Side-chain requirements of a minibinder against a periplasmic heavy metal sensor

A surface that mixes charged and nonpolar groups poses a difficult problem, because a binder must cover the hydrophobic side chains while compensating the neighbouring charges for the water they lose. The periplasmic heavy metal sensor of Corynebacterium yudongzhengii presented such a site, with an acidic loop beside helices bearing aromatic, aliphatic and arginine residues.

Target sequence: MVLAAALVGITVLVMHRPDRDQQLAALRTSIELSADEIREVLDEYERFALGEDAESIADRTLRRPALLNDDSPDEDIARFHFEAATARRFLHRLPARTADPGLTAAQLENLLSVTDGRALCLREAWVAARRAGRRLGP

Starting sequence of the 75-residue minibinder: MMSRLERIAFYRWQIRKVLRRLAATPPGSPEHAELERQLAALQERLAAAEASPPDPPGAESEWDLEDLSEFLKPV

All structures and effects on binding described here were a prediction model's estimates, presumably reasonable but never measured. Each variant was made from the running best, initially the starting design, and compared with it. Substitutions always refer to the binder.

The first variant combined E6Y in helix 1 with D64L in helix 3. Both original residues formed salt bridges with target R118, and E6 also lay near the similarly charged target E83. With these substitutions, the binder was predicted to bind much as before, and neither was kept. Y6 rested against target F82 and hydrogen-bonded to E83, whereas L64 only grazed R118. The new contacts may simply have offset the lost salt bridges.

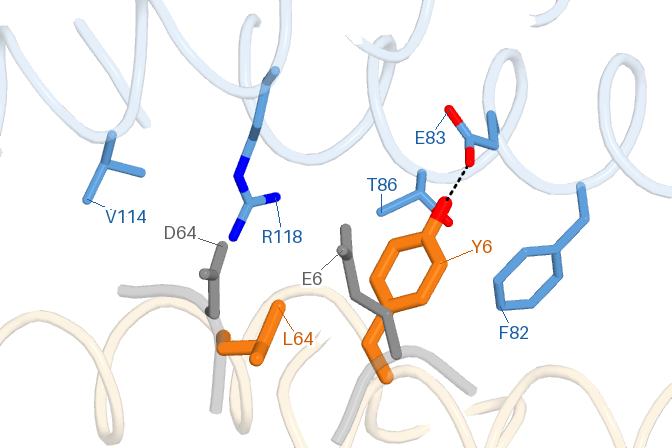
E6Y and D64L, with old side chains in gray, new ones in orange, and target F82, E83, T86, V114 and R118 in blue. Each close-up shows one of several predicted models, with close polar atoms joined by dashes; a bond that most other predictions lack is treated as absent in the text.

Q14R replaced a helix 1 glutamine that scarcely reached target S72 and A78. Per the model, it greatly enhanced recognition of the target, and the variant became the running best. R14 hydrogen-bonded to the backbone of target P73 and lay against A78, while binder K17 exchanged a backbone hydrogen bond to target D70 for a salt bridge. Arginine probably offered both the length to reach this loop and a charge suited to its acidic surroundings.

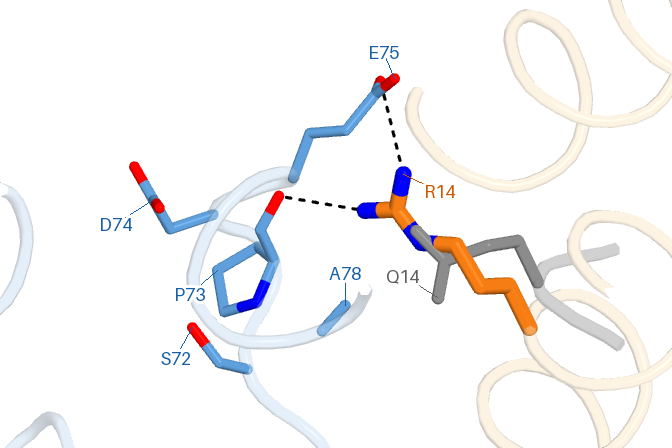
Q14R beside target S72, P73, D74, E75 and A78.

K17L and E66R were introduced together. K17 had paired with target D70 and D71, while E66, in helix 3, had paired with target R97 and made a backbone hydrogen bond to R93. Computation suggested far poorer binding, and the variant was discarded. L17 still touched target D71 but could form no salt bridge, and R66 brought positive charge beside target R93 and R97. Charge complementarity had apparently suffered in both regions, although their shares could not be separated.

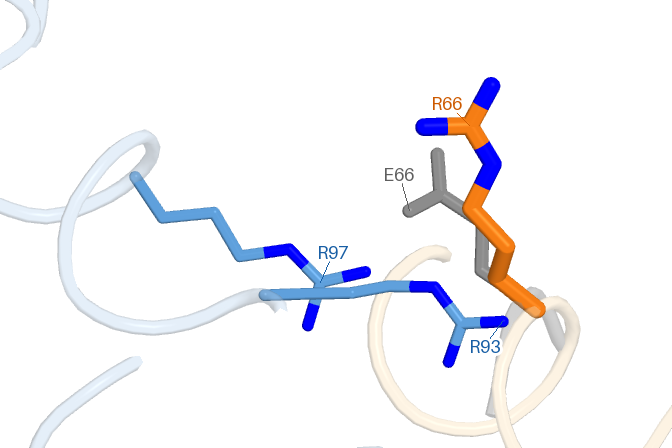
E66R beside target R93 and R97.

The next variant carried W13Q and R14L in helix 1. W13 had covered target A78, H81 and F82, and R14 had engaged the backbone of target P73. Predicted binding moved downward, so the running best stood. Q13 made only marginal contact with target F82, and L14 lay against P73 and E75 without the hydrogen bond. Polar contacts gained elsewhere seemingly could not replace the aromatic surface and the arginine's hold on the loop.

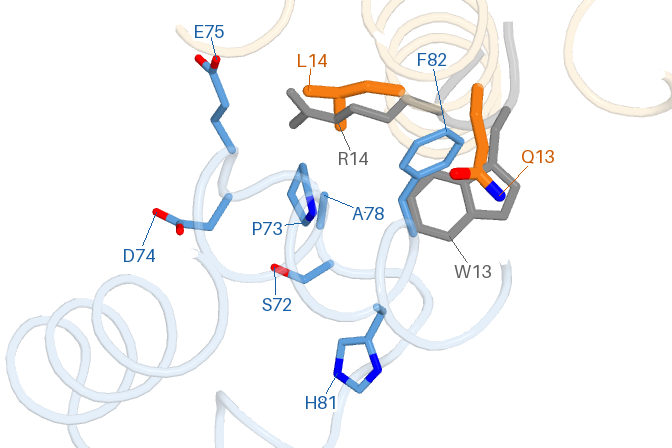
W13Q and R14L with target P73, E75, A78, H81 and F82.

E60V and D64V removed two carboxylates. E60, in a loop, had no persistent target partner, whereas D64 paired with target R118. Together they were a predicted gain for binding, and both were carried forward. V60 also lacked a steady contact, but V64 settled against target V114. Nonpolar contact there may have helped, yet the earlier variant containing D64L had brought no gain, and an indirect effect of E60V remained possible.

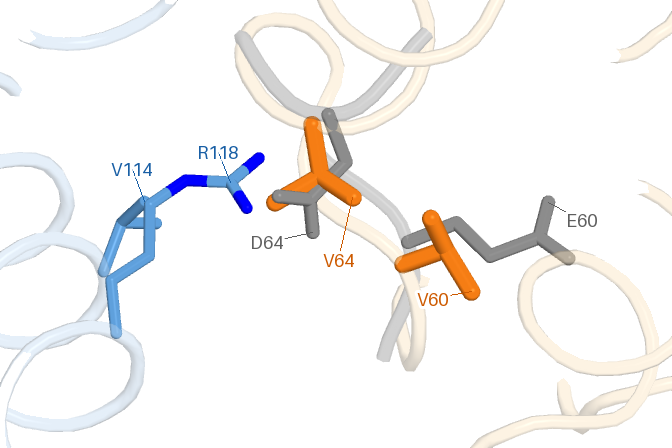
E60V and D64V with target V114 and R118.

E6V was then paired with K17R. By now E6 only brushed target F82, while K17 lay against target D70 and D71 and formed a salt bridge with D70. With this pair, the binder was expected to bind about as avidly as before, and the running best was unchanged. V6 remained peripheral, and R17 paired with both aspartates. Beside the variant containing K17L, this suggested that positive charge mattered more than which basic residue supplied it.

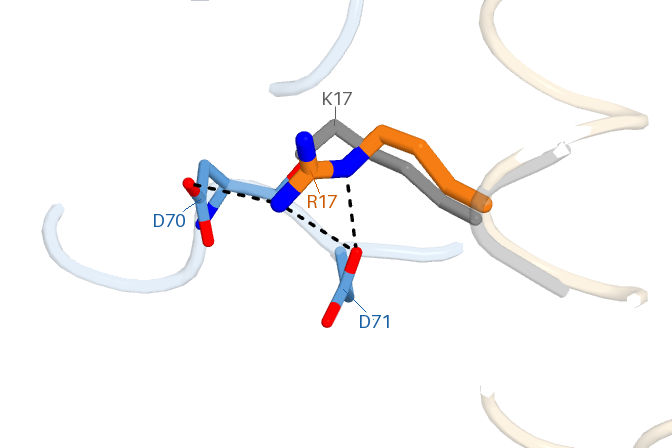
K17R beside target D70 and D71.

F10Q and R14F altered successive turns of helix 1. F10 had nestled among target E75, A78, R79 and F82, while R14 now bonded to the backbone of target S72 and P73 and paired with E75. According to the model, recognition was severely impaired, and the pair was dropped. Q10 retained only target F82 and F14 only A78, and binder Y11 lost its hydrogen bond to target E75. A ring at position 14 apparently could not make up for the lost packing and polar bonds.

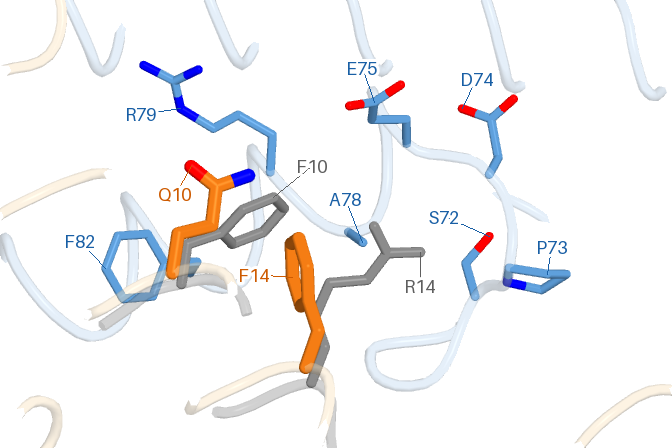
F10Q and R14F with target S72, P73, E75, A78, R79 and F82.

E6Y reappeared alongside A9E. Both helix 1 positions faced target F82, which E6 skimmed and A9 contacted closely. The calculation pointed to much poorer binding, and neither was retained. Y6 again met target F82 and E83, while E9 largely lost contact with F82. Since E6Y had been tolerated in another combination, the likelier cause was a carboxylate placed beside the target's aromatic ring.

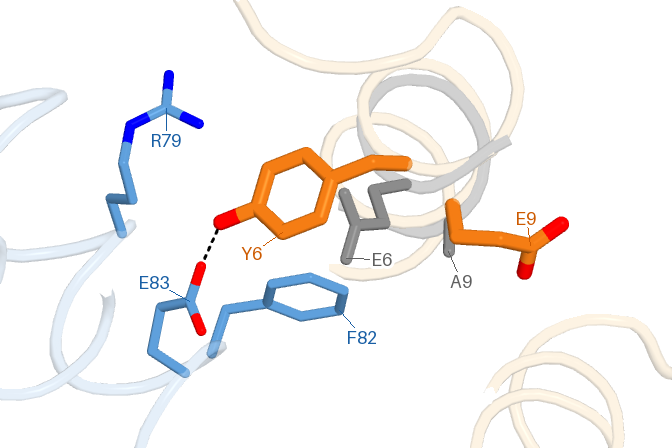
E6Y and A9E with target R79, F82 and E83.

W63R changed a helix 3 tryptophan that lay against target R97, L103 and L111. The predicted direction of binding was sharply downward, and the tryptophan stayed. R63 kept contact with target R97 and made a backbone hydrogen bond to it, but lost the leucines, and binder V64 parted from target V114. The substitution probably both vacated a hydrophobic patch and set like charges side by side.

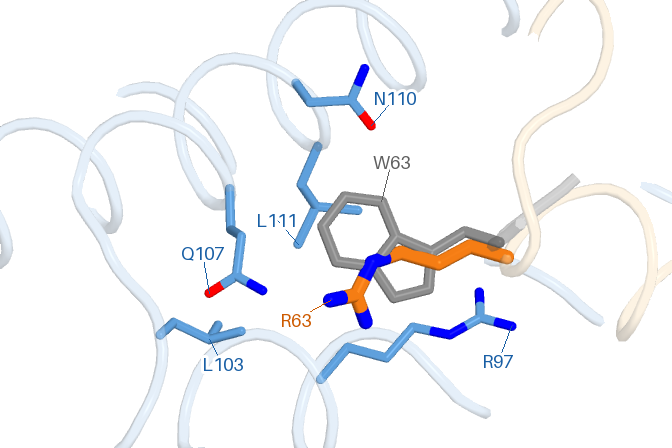
W63R with target R97, L103, Q107, N110 and L111.

V64I and L68M followed, both in helix 3. V64 had touched target V114, while L68 hardly reached target F82 and T86. The pair was binding-neutral in the model and was not adopted. I64 preserved the contact with V114, and M68 came to rest on F82. A little more nonpolar contact here seemed to offer no net advantage.

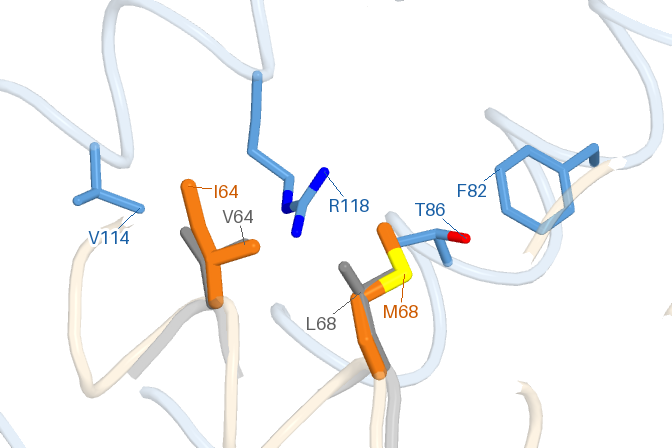
V64I and L68M with target F82, T86, V114 and R118.

V64Q put a polar amide in place of the same valine beside target V114. With it, the binder was predicted to bind about as well as before, and valine remained. Q64 still lay against V114, presumably through its methylene groups, which implied that this position did not require a strictly hydrophobic residue.

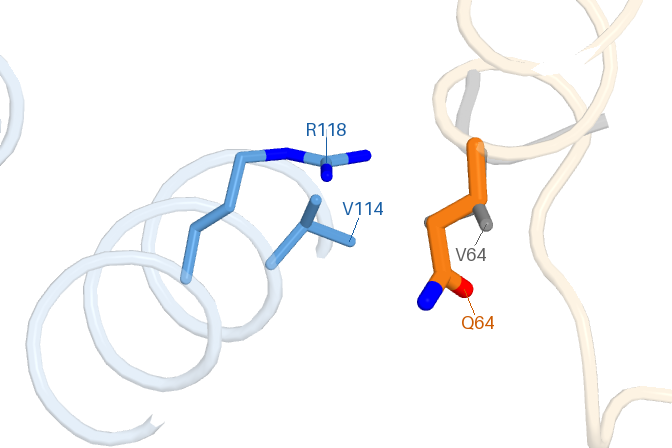
V64Q beside target V114 and R118.

A9G removed the methyl group that had contacted target F82. Per the model, recognition was probably left intact, and the running best stood. G9 had little contact with F82, while binder W63 reached target V114 and binder E66 paired with target R93. Either the methyl contributed little or these distant changes compensated. The loss with the A9E variant was therefore unlikely to reflect merely a missing alanine contact.

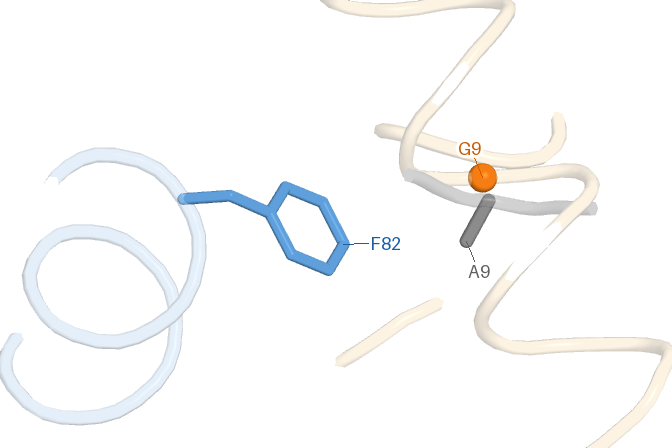
A9G beside target F82.

W13Y and W63T exchanged both interface tryptophans. W13 had lain against target H81 and F82, and W63 against target R97, L103 and L111. Computation suggested poorer binding, and both tryptophans were retained. Y13 held only F82, while T63 touched target F90 and R97 but neither leucine. The smaller side chains probably buried less surface, although the cost could not be assigned to either alone.

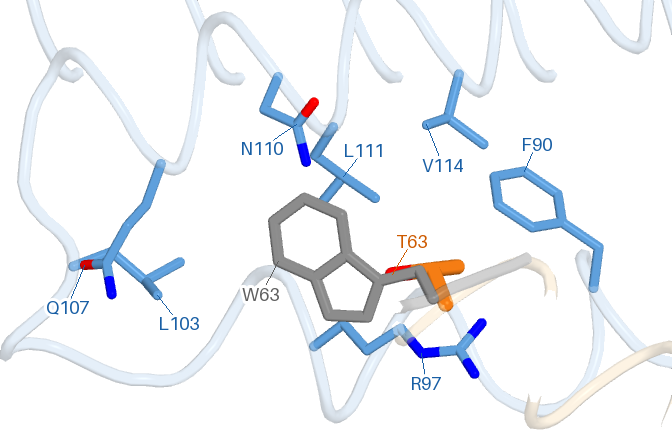
W63T with target F90, R97, L103, L111 and V114.

R21Q in helix 1 was combined with F71D in helix 3. R21 had formed a salt bridge with target D71, and binder F71 had rested on target F82 and R89. Predicted binding moved upward, and this variant became the running best. Q21 still touched target D71, which now paired with binder K17. The binder's new D71 kept contact with target F82 and added a salt bridge to R89. That pairing plausibly helped while K17 covered for the lost arginine, but neither substitution was tested alone.

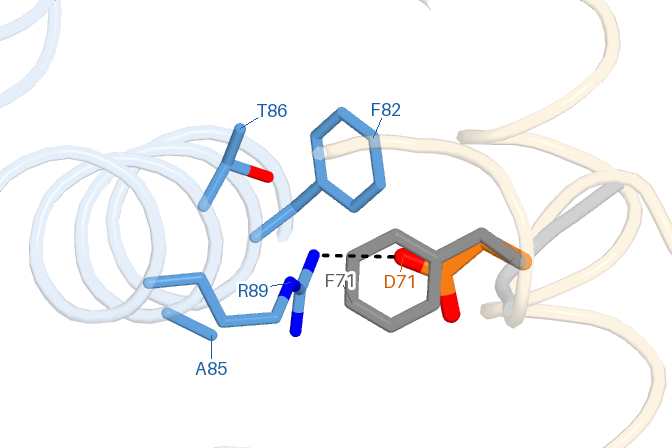
F71D with target F82, A85, T86 and R89.

S61Q and D71N came next. S61, in a binder loop, had hydrogen-bonded to target N110, and binder D71 had paired with target R89. The combination was a predicted loss for binding and was set aside. Q61 touched target N110 and V114 without the hydrogen bond, and N71 kept F82 without the salt bridge. Because asparagine resembles aspartate in shape, the result was consistent with a role for charge, though the lost serine bond could also explain it.

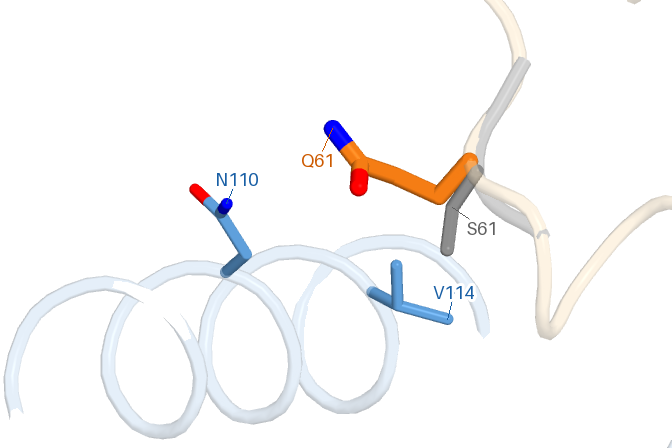
S61Q beside target N110 and V114.

E6R and V64Y replaced a glutamate at the margin of target F82 and the valine against target V114. With these substitutions, the binder was expected to bind less avidly, and they were not kept. R6 nevertheless formed a salt bridge with target E83, and Y64 contacted target V114 and R118. The contacts did not explain the decline.

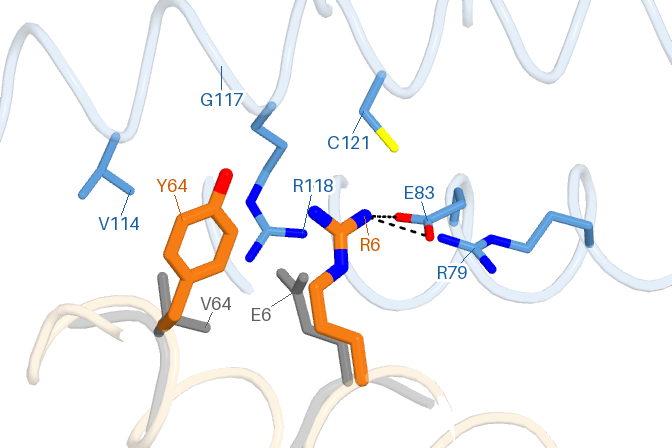
E6R and V64Y with target R79, E83, V114 and R118.

F10W and Q21Y enlarged two helix 1 residues. F10 had contacted target E75, A78, R79 and F82, and Q21 had touched target D71. The model indicated greatly impaired recognition, and the variant was rejected. Y21 kept its partner, but W10 lost E75. Binder A9 also parted from target F82, and binder Y11 and R14 lost their hydrogen bonds to target E75 and P73. The bulkier indole may have displaced its neighbours, although Q21Y could have contributed.

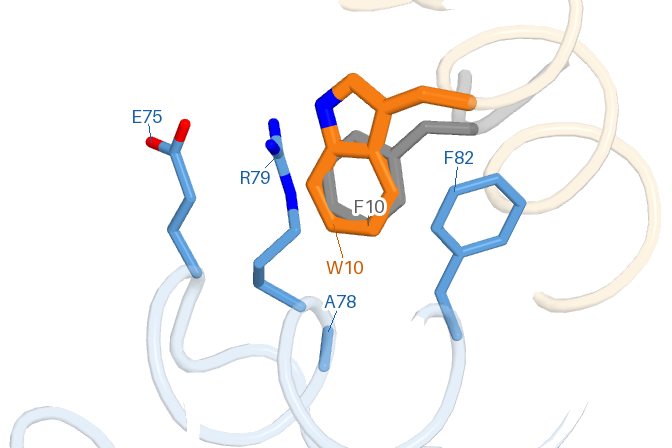
F10W with target E75, A78, R79 and F82.

A9L and D71L changed two residues that touched target F82, with binder D71 also pairing with target R89. The calculation suggested poorer binding, and the running best was retained. L9 made only glancing contact with F82, while L71 spread over target F82, A85, T86 and R89 without a salt bridge. Binder S61 also lost its bond to target N110. Crowding at position 9, loss of charge at position 71, or both may have outweighed the broader packing.

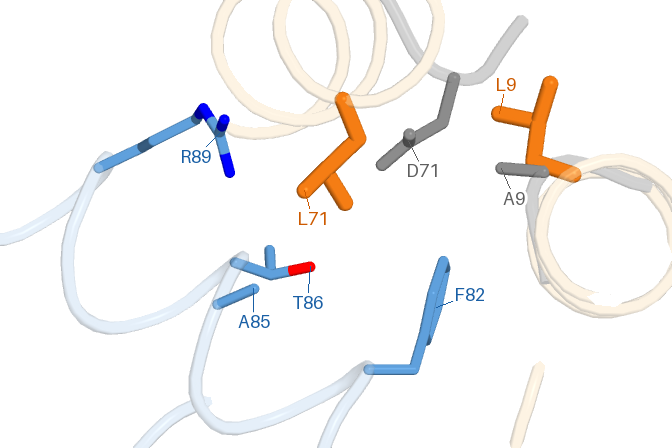
A9L and D71L with target F82, A85, T86 and R89.

The best design overall carried Q14R, R21Q, E60V, D64V and F71D. It was predicted to bind far better than the starting design, and its interface was modelled with confidence.

Final sequence: MMSRLERIAFYRWRIRKVLRQLAATPPGSPEHAELERQLAALQERLAAAEASPPDPPGAVSEWVLEDLSEDLKPV

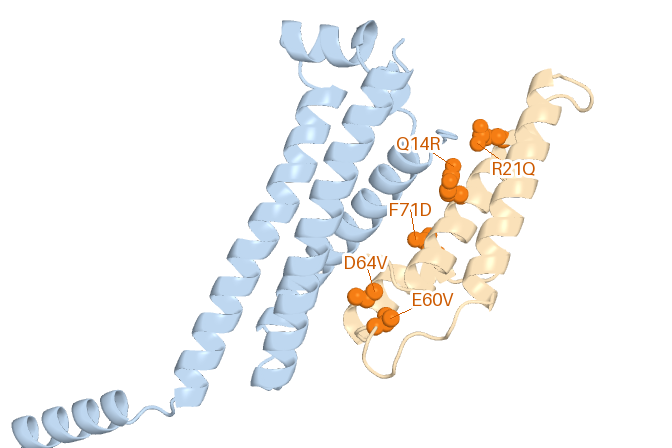
The whole final complex, with the target in pale blue, the binder in pale orange and the side chains that differ from the start as orange spheres.

Taken together, the predictions favored aromatic anchors flanked by complementary charges. Binder F10 and W13 covered the region around target A78 and F82, and binder W63 covered target L103 and L111. Facing the acidic loop, the model preferred arginine at binder position 14, the only isolated substitution to give a large predicted gain, and accepted lysine or arginine at 17. Facing target R89, R93 and R97, the favored design placed carboxylates at binder positions 66, 67 and 71, although 67 was never varied. Alanine or glycine suited binder position 9, a hydrogen-bonding serine suited 61, and valine, isoleucine or glutamine suited 64.

The predictions argued against positive charge beside target R93 and R97, against replacing the aromatic anchors even with other aromatic residues, and against charge or bulk at binder position 9. Apart from W63R, these warnings rested on paired substitutions and were correspondingly less certain. Additional contacts did not by themselves improve predicted binding, which was strongest when each side chain matched the size and charge of its surroundings.